The starting design is an 80-residue minibinder against a beta-1,6-N-acetylglucosaminyltransferase from Enterobacterales. Every structure and binding outcome here is computed, and none comes from experiment.

Target sequence, possibly a single domain of the enzyme: MKTAVMIQAHKNSKYICLLAKKNPDVNFYIHVDKKSQPTFDEISIQNISNITLLKERVNVYWGGYSQVIASLKLLSSALKNPNNQYFHLISGECFPIKSFNEIEQEWNASPESNYIESYFNKKN

Starting binder sequence: DDDRYDYLKRLYKELNGDDDDDDDERLLALARAYADDDDDAEAVVLFLLALKKGSKEPVVVRRKDGTDIRILIDWNFHFN

Predicted complex (target, then binder):
């Protein structure tokens, strides 16, 4: 398993669980907004083996630093598994039109542009 | 620890330059809190920069073992 999907969510527990069941080769990392305890509980009770449900949660407010903190908690959790090489940050309202494998194949077809961009965004 | 912090600080300055000291210090402090080693710390720094800029381009970091960390941010973040 080389793919991590990091989800910032506040609802849609049924969709998130379905997405994880349909992608058993993907490692899912879910941060549920601390304000949304029912969504957390609904995912937790399903006990899905490829979901890591973050227990340390923050209240998330749109447009605030809380979104950054939640995203950092997700990334930190996903990085602890050294097999993860592809990391997708999405929201719980995202409905991918392509599989994660298709996205990764397109990404790998242009590796030089991706590598150069991440090294320095300051170069114009 | 202290050595890791110094490494992150040098890496961050090399990637950003010396344009904004206050924001740089905050980003380094955040990155160190979320990183277990230097490869992860670099990934966290670049991820924070991508979030701050609202970048849609993937973040790519080469690990010491020759594999890559590749991060795609699929929605818009803005620090308004």
């Amino acid at each position: 398993m080389k793919t991590a999907v990091m989800i910032q969510a506040h609802k849609n527990s049924k969709y998130i669980c379905l997405l994880a069941k349909k992608n058993p080769d993907v490692n899912f990392y879910i941060h549920v907004d601390k304000k949304s305890q029912p969504t957390f509980d609904e995912i937790s009770i399903q006990n899905i083996s490829n979901i890591t449900l973050l227990k340390e949660r923050v209240n998330v407010y749109w447009g605030g630093y809380s979104q950054v903190i939640a995203s950092l908690k997700l990334l930190s959790s996903a990085l602890k598994n050294p097999n993860n090489q592809y990391f997708h940050l999405i929201s719980g309202e995202c409905f991918p039109i392509k599989s994660f494998n298709e996205i990764e194949q397109e990404w790998n077809a242009s590796p030089e542009s991706n590598y150069i961009e991440s090294y320095f965004n300051k170069k114009n | 620890d202290d050595d890791r912090y110094d490494y992150l600080k040098r890496l961050y300055k090399e990637l950003n330059g010396d344009d904004d000291d206050d924001d740089d210090e905050r980003l380094l402090a955040l990155a160190r809190a979320y990183a277990d080693d230097d490869d992860d710390a670099e990934a966290v720094v670049l991820f924070l920069l991508a979030l701050k800029k609202g970048s849609k381009e993937p973040v790519v970091v080469r690990r010491k073992d020759g594999t890559d960390i590749r991060i795609l941010i699929d929605w818009n973040f803005h620090f308004n």

The binder's second strand lies alongside a target strand, with binder Arg70, Leu72 and Asp74 making backbone hydrogen bonds to target Gln85, Phe87 and Leu89. Next to this pairing, Leu30, Tyr34, Phe47 and Leu48 from the binder's second and third helices gather around Leu72 of a target helix. Binder Asp36 forms a salt bridge with target Lys80, and the binder's tail adds aromatic contacts through Trp75, Phe77 and Phe79.

All mutations are in the binder. Each trial builds on the template, meaning the best design so far.

## Trial 1

With alanine in place of Asp40 and leucine in place of Phe47, the predicted effect is neutral. Ala40 still meets target Leu79. The smaller Leu47 keeps target Leu72 and Leu75 but gives up Ser71 and Leu89. The binder moves and its second helix picks up target Tyr65, which may compensate. The starting design remains the template.

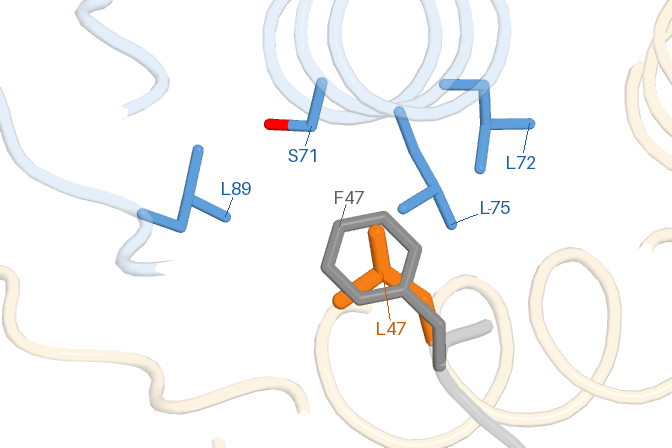
Leucine in place of Phe47 near target Ser71, Leu72, Leu75 and Leu89, with the old side chain gray, the new one orange and target residues blue. The close-ups each come from a single predicted structure, whose polar contacts are dashed; the discussion ignores those that don't recur across predictions.

## Trial 2

Phenylalanine in place of Ile71, with serine in place of Leu72, is predicted to impair binding. Both strand positions keep their partners, and Ser72 adds a hydrogen bond to target His88. However, binder Tyr34 loses its side-chain contact with target Ser76, and binder Ile69 leaves target Leu79. The bulkier ring may disturb nearby packing, though the serine could also be responsible. Neither is kept.

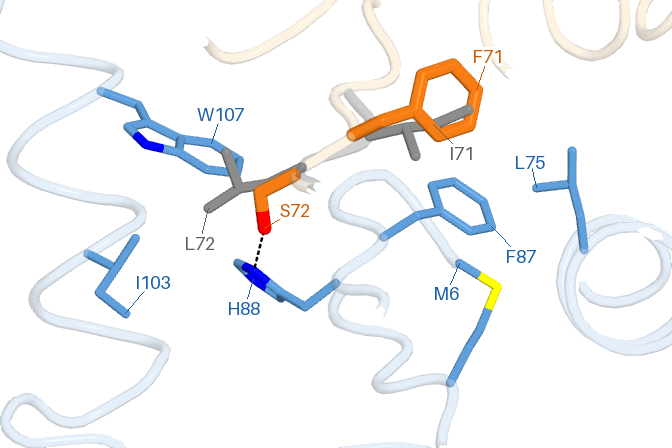
Serine in place of Leu72 and phenylalanine in place of Ile71, with target Leu75, Phe87, His88 and Trp107.

## Trial 3

Tyrosine in place of Gly17 and glutamate in place of Asp68 leave predicted binding about the same. Position 17 has no lasting target contact in either form, and position 68 only grazes target Gln85. Such peripheral sites plausibly matter little, and the template stands.

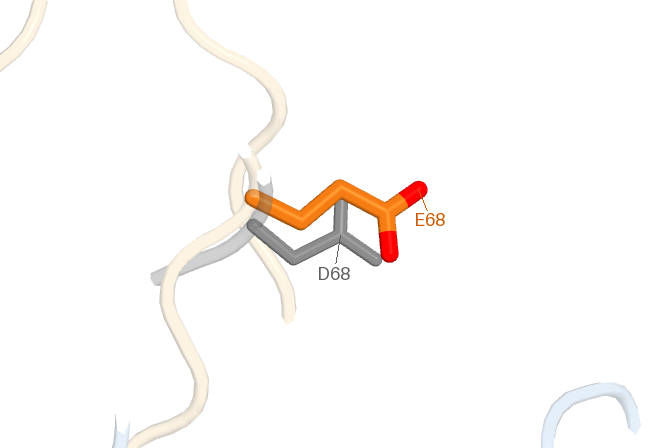
Glutamate in place of Asp68, with no target residue near enough to draw.

## Trial 4

With alanine in place of Val60 and leucine in place of Ile69, the modelled interface deteriorates. The short alanine no longer rests against target Tyr115, while Leu69 holds target Phe87 but loses Leu79. Thinner hydrophobic packing on both binder strands may outweigh new contacts from the first helix to target Tyr119 and Phe120. Both mutations are dropped.

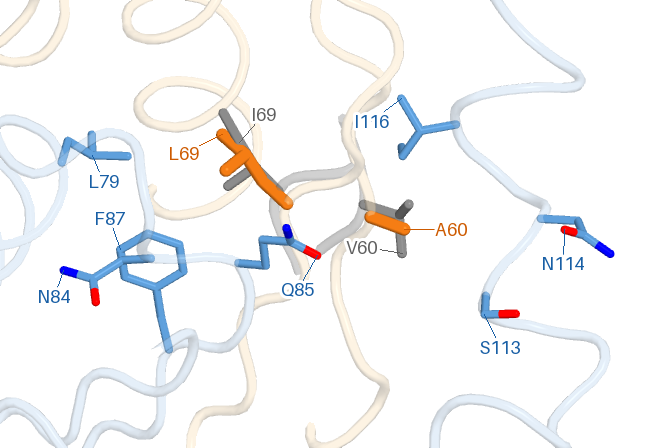
Alanine in place of Val60 and leucine in place of Ile69, with target Leu79, Phe87, Ser113 and Ile116.

## Trial 5

The design with leucine in place of Asp40, methionine in place of Ile69 and lysine in place of Arg70 is inferior by the score. All three positions retain their partners, and Lys70 gains a hydrogen bond to target Asn108. The binder settles differently, though, and the salt bridge from its Asp36 to target Lys80 breaks, a possible source of the decline. The template is unchanged.

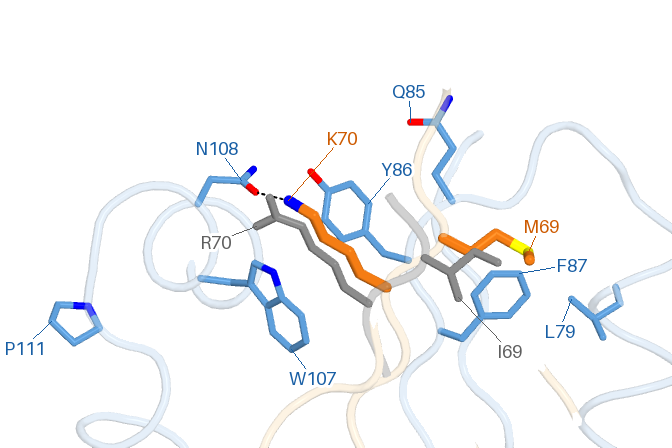
Lysine in place of Arg70 and methionine in place of Ile69, with target Leu79, Phe87, Trp107 and Asn108.

## Trial 6

Leucine in place of Val44, methionine in place of Leu48 and proline in place of Arg63 have a strongly negative predicted effect. Leu44 reaches further onto the target helix, but the binder is displaced, and its Met48 and Leu30 fall back from target Leu72. Pro63 loses the arginine's hydrogen bonds to the backbone of target Pro82 and Asn84. Crowding at position 44 or distortion of the first strand by proline could each contribute. None is carried forward.

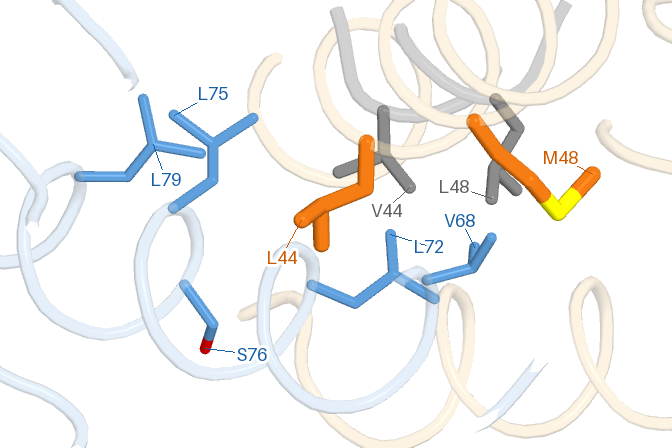
Leucine in place of Val44 and methionine in place of Leu48, with target Val68, Leu72, Leu75, Ser76 and Leu79.

## Trial 7

Threonine in place of Arg70, glycine in place of Trp75 and serine in place of His78 are together predicted to improve binding. Thr70 preserves the backbone pairing while shedding side-chain contacts with target Tyr86 and Trp107. Gly75 gives up target Gln8, Leu89 and Ser91, and position 78 stays marginal.

The binder repositions, gaining hydrogen bonds from its Asp23 to target Tyr65 and from its Tyr34 to target Lys73. Binder Phe77 now lies against target Gln8, Leu89 and Ile90. Threonine suits strands, and removing the tryptophan may allow a better seating, but their contributions cannot be separated. This design becomes the template.

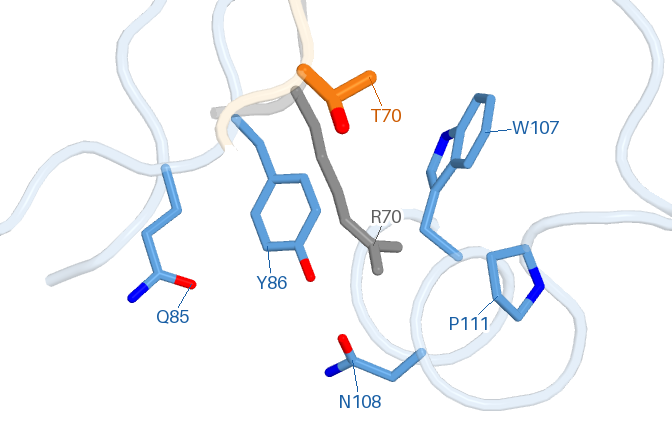
Threonine in place of Arg70, with target Gln85, Tyr86 and Trp107.

## Trial 8

With tryptophan in place of Tyr34 and lysine in place of Leu48, the modelled interface deteriorates sharply. Trp34 still covers target Leu72 and Lys73 but lacks the tyrosine's hydrogen bond to the latter. Lys48 brings a charged side chain against hydrophobic target Leu72, which is probably costly. Binder Asp23 and Arg26 also let go of target Tyr65. The template stays.

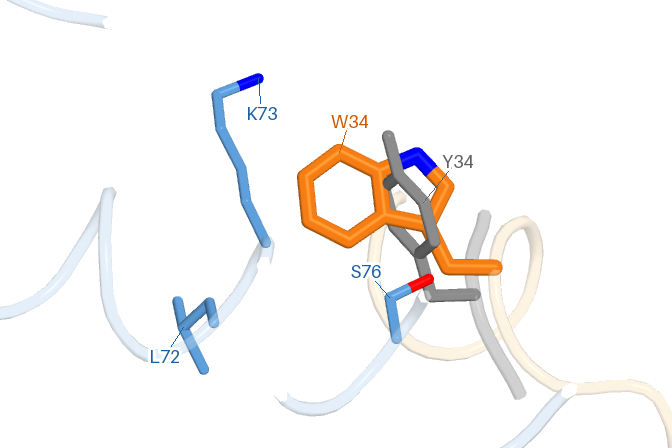
Tryptophan in place of Tyr34, with target Leu72, Lys73 and Ser76 and the old binder overlaid on the new pose.

## Trial 9

For alanine in place of Pro58 and methionine in place of Ile69, the predicted effect is negative. Ala58 adds backbone hydrogen bonds to target Asn114 and Ile116, and Met69 trades target Gln85 for Leu79. Further away, binder Asp23 loses target Tyr65 and binder Leu51 loses target Val68. The local gains seem to come at the helices' expense, and the pair is discarded.

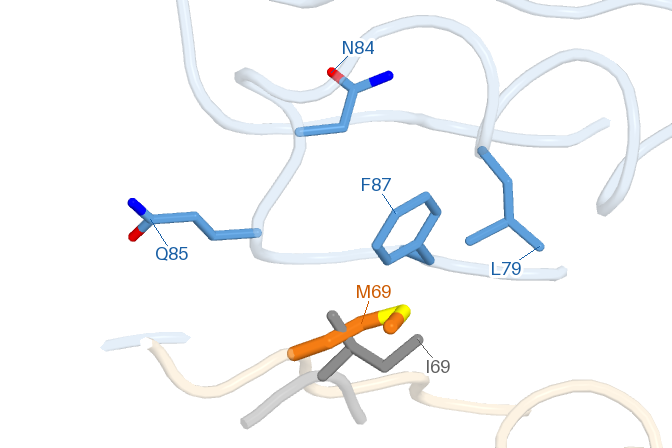
Methionine in place of Ile69, with target Leu79, Asn84, Gln85 and Phe87.

## Trial 10

Valine in place of Ile69 and isoleucine in place of Thr70 come out about level by the score. Val69 keeps target Phe87, and Ile70 adds target Tyr86 and Trp107, while binder Leu72 loses that tryptophan. Both new residues are beta-branched like the old ones, which may explain why the strand tolerates them. The template does not change.

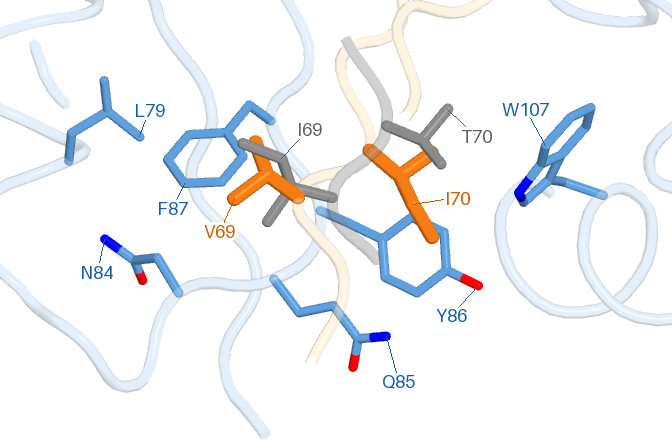
Isoleucine in place of Thr70 and valine in place of Ile69, with target Gln85, Tyr86, Phe87 and Trp107.

## Trial 11

Tyrosine in place of Phe47, with threonine in place of Ile71, is predicted to impair binding severely. The binder can no longer be placed reliably, so its new contacts are unknown. In the template, both positions touch target Leu75, in a hydrophobic patch that includes Phe87 and Leu89. Burying hydroxyl groups there is a plausible penalty. Neither mutation is retained.

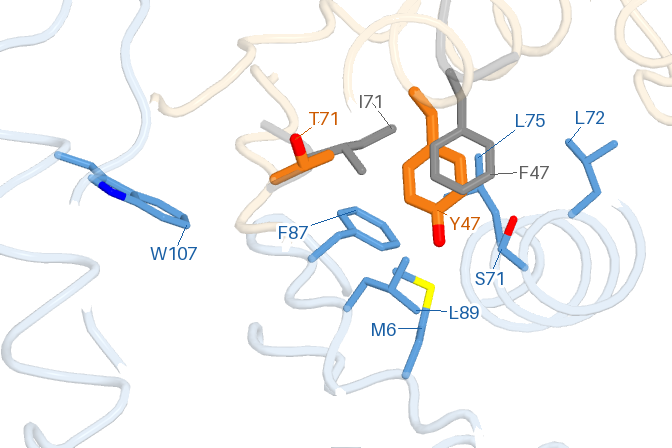
Tyrosine in place of Phe47 and threonine in place of Ile71, with target Leu72, Leu75, Phe87 and Leu89.

## Trial 12

With phenylalanine in place of both Arg63 and Asp74, predicted binding is essentially unchanged. Phe63 loses the hydrogen bonds to target Pro82 and Asn84, suggesting that they are dispensable. Phe74 keeps its backbone bond to target Leu89 and exchanges side-chain hydrogen bonds for packing against target Cys94, Ile116 and Tyr119. The template stands.

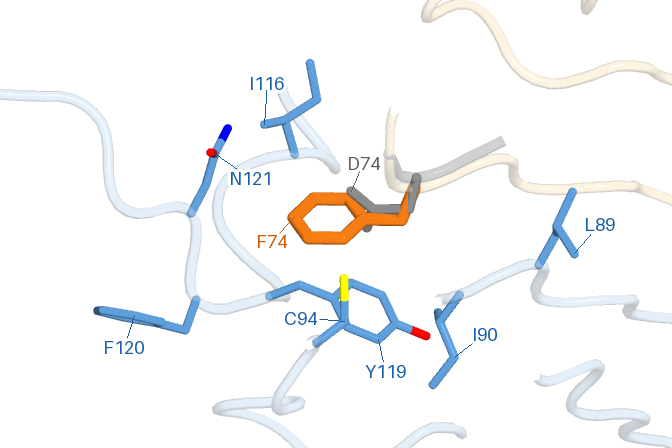
Phenylalanine in place of Asp74, with target Leu89, Cys94, Ile116 and Tyr119.

## Trial 13

Isoleucine in place of both Leu30 and Tyr34, plus glutamate in place of Asp74, is inferior by the score. Ile30 hardly reaches target Leu72, Ile34 loses target Lys73, and Glu74 drops the hydrogen bonds to target Ser118 and Tyr119. Binder Asp23 also parts from target Tyr65. Beta-branched residues are less suited to helices and may loosen this helix's hold. All three are set aside.

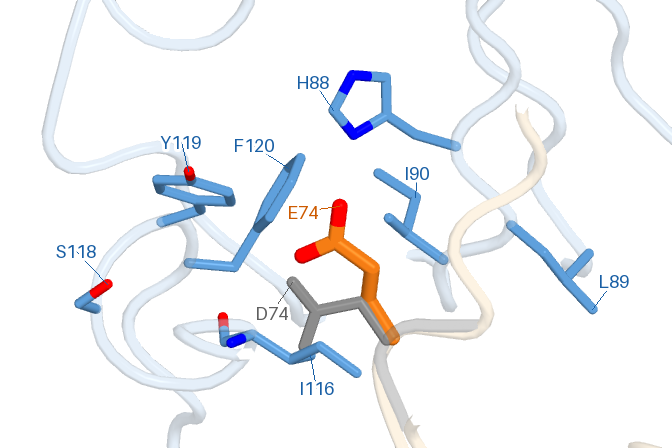
Glutamate in place of Asp74, with target Leu89, Ile90, Ser118, Tyr119 and Phe120.

## Trial 14

With tyrosine in place of Phe47, alanine in place of Leu48 and tyrosine in place of Phe77, the predicted effect is strongly negative. Tyr47 keeps the same neighbours but brings a hydroxyl into mostly nonpolar surroundings. Ala48 only brushes target Leu72, and Tyr77 comes away from target Gln8, Leu89 and Ile90 in an altered pose. Poorer hydrophobic burial is the likely theme. The template is retained.

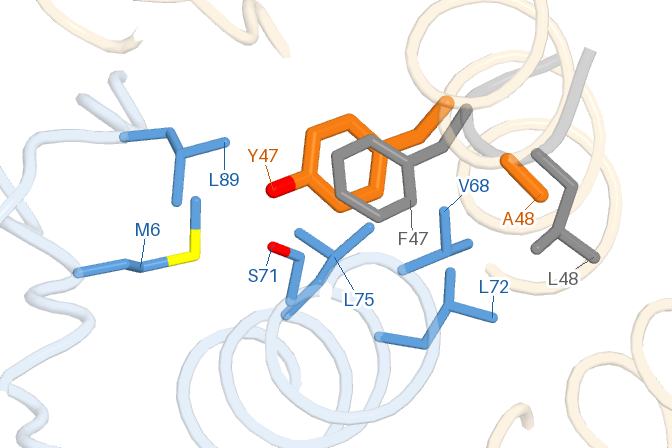
Tyrosine in place of Phe47 and alanine in place of Leu48, with target Ser71, Leu72, Leu75 and Leu89.

## Trial 15

The modelled interface holds steady with alanine in place of Arg63 and valine in place of Leu72. The arginine's bonds to the target loop again vanish without evident cost. Val72 maintains the strand pairing and its contact with target His88, swapping target Trp107 and Tyr119 for Tyr86, while binder Asp74 gains a hydrogen bond to that histidine. Neither mutation is adopted.

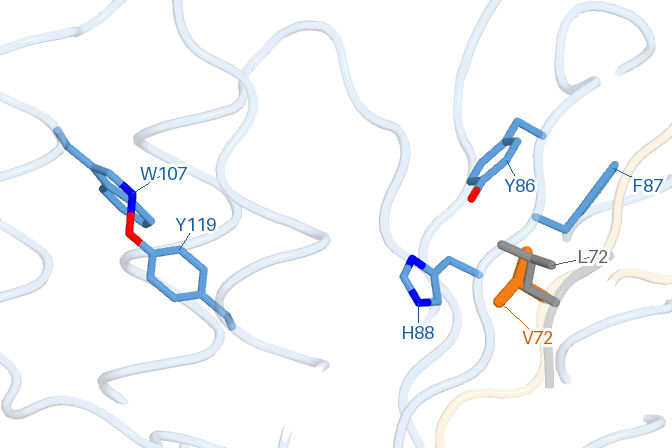
Valine in place of Leu72, with target Tyr86, Phe87, His88, Trp107 and Tyr119.

## Trial 16

Glutamine in place of Glu57 and valine in place of Phe77 are predicted to impair binding. Gln57 merely skims target Asn114. Val77 keeps target Leu89 and Ile90 and exchanges Gln8 for Ser91. The binder moves, separating its Asp23 from target Tyr65 and its Leu51 from target Val68, so the larger ring may help set its orientation. The template stays as it is.

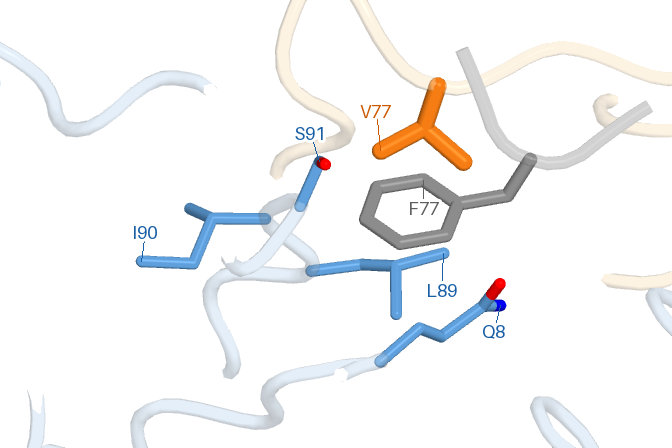
Valine in place of Phe77, with target Gln8, Leu89, Ile90 and Ser91 and the old binder overlaid on the new pose.

## Trial 17

With isoleucine in place of Leu27, glutamine in place of Leu30 and histidine in place of Phe79, the modelled interface deteriorates. Ile27 and Gln30 both engage target Tyr65, the latter through a hydrogen bond. But binder positions 30 and 47 lose target Leu72 as the binder resettles, and His79 releases target Tyr65 and Val68. The more polar side chains appear to be poor substitutes on this nonpolar surface. Nothing is carried forward.

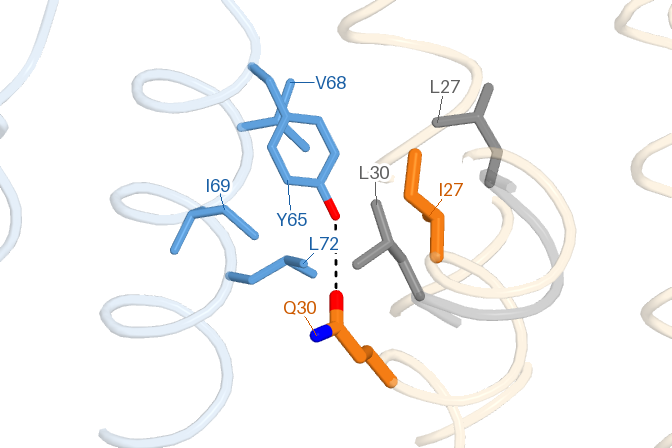
Glutamine in place of Leu30 and isoleucine in place of Leu27, with target Tyr65, Val68, Ile69 and Leu72.

## Trial 18

For isoleucine in place of Leu51 and histidine in place of Asp74, the predicted effect is positive. Ile51 eases away from target Val68. His74 keeps the backbone bond to target Leu89 and leaves target Ser118, Tyr119 and Phe120 to lie along His88, Leu89 and Ile90, with a hydrogen bond to His88. A ring that both packs and hydrogen-bonds may reinforce the paired strands, although neither mutation is tested alone. Both enter the template.

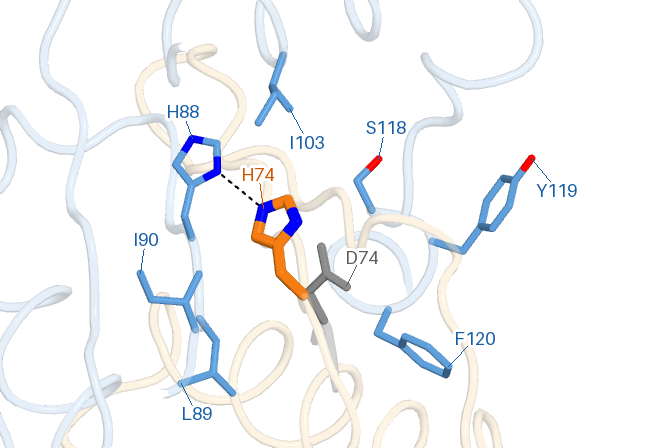
Histidine in place of Asp74, with target His88, Leu89, Ile90, Ser118 and Phe120.

## Trial 19

Threonine in place of both Tyr5 and Asp68, with isoleucine in place of Leu72, is inferior by the score. Neither threonine makes a firm target contact, and Ile72 keeps the strand pairing while adding target His88. Elsewhere, binder Asp23 packs less against target Tyr65, binder Tyr34 loses its hydrogen bond to target Lys73, and binder Thr70 leaves target Trp107. The contacts at the mutated sites do not explain these losses. The template is kept.

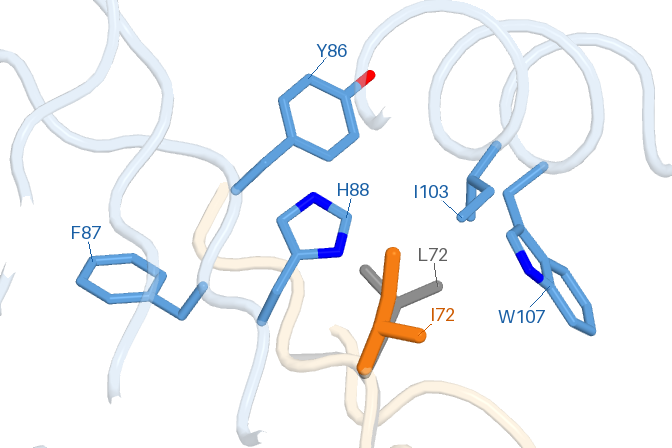
Isoleucine in place of Leu72, with target Tyr86, Phe87, His88 and Trp107.

## The resulting design

The best design is the one from trial 18: DDDRYDYLKRLYKELNGDDDDDDDERLLALARAYADDDDDAEAVVLFLLAIKKGSKEPVVVRRKDGTDITILIHGNFSFN

It carries isoleucine in place of Leu51, threonine in place of Arg70, histidine in place of Asp74, glycine in place of Trp75 and serine in place of His78. It is far superior to the starting design by the score, and its interface is predicted with confidence.

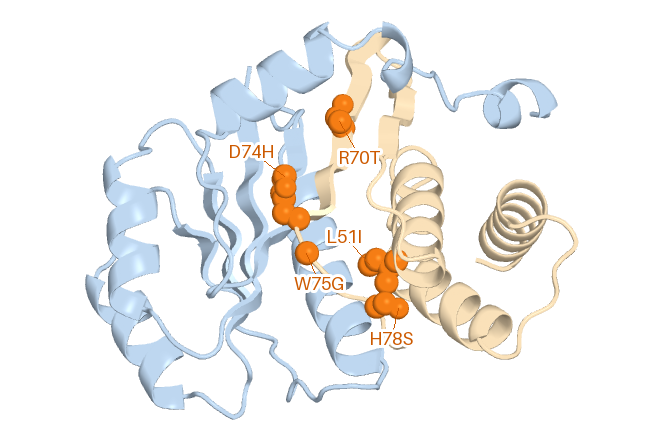
The final complex, with the target pale blue, the binder pale orange and side chains that differ from the start as orange spheres.

## What this target wants

Because the mutations come in groups, preferences at single positions are inferences. The predictions favor a binder strand paired through positions 70, 72 and 74 with target Gln85, Phe87 and Leu89. Along it, they favor beta-branched residues at 69 and 70, isoleucine at 71, leucine or valine at 72, and histidine at 74 beside target His88.

Against the target helix, they favor hydrophobic binder Leu30, Phe47 and Leu48 around target Leu72, with leucine also tolerated at 47. Polar links border this patch: binder Asp23 to target Tyr65, binder Tyr34 to target Lys73, and binder Asp36 to target Lys80. In the binder's tail, the preferred combination is glycine at 75 with phenylalanines at 77 and 79. The side chain of binder Arg63 appears optional.

The predictions argue against a hydroxyl at binder position 47, a charged or very short side chain at 48, methionine at 69, proline in the first strand, and more polar residues at 30, 71, 77 or 79. An added local hydrogen bond often brings no predicted gain when the binder's helices lose contact with the target.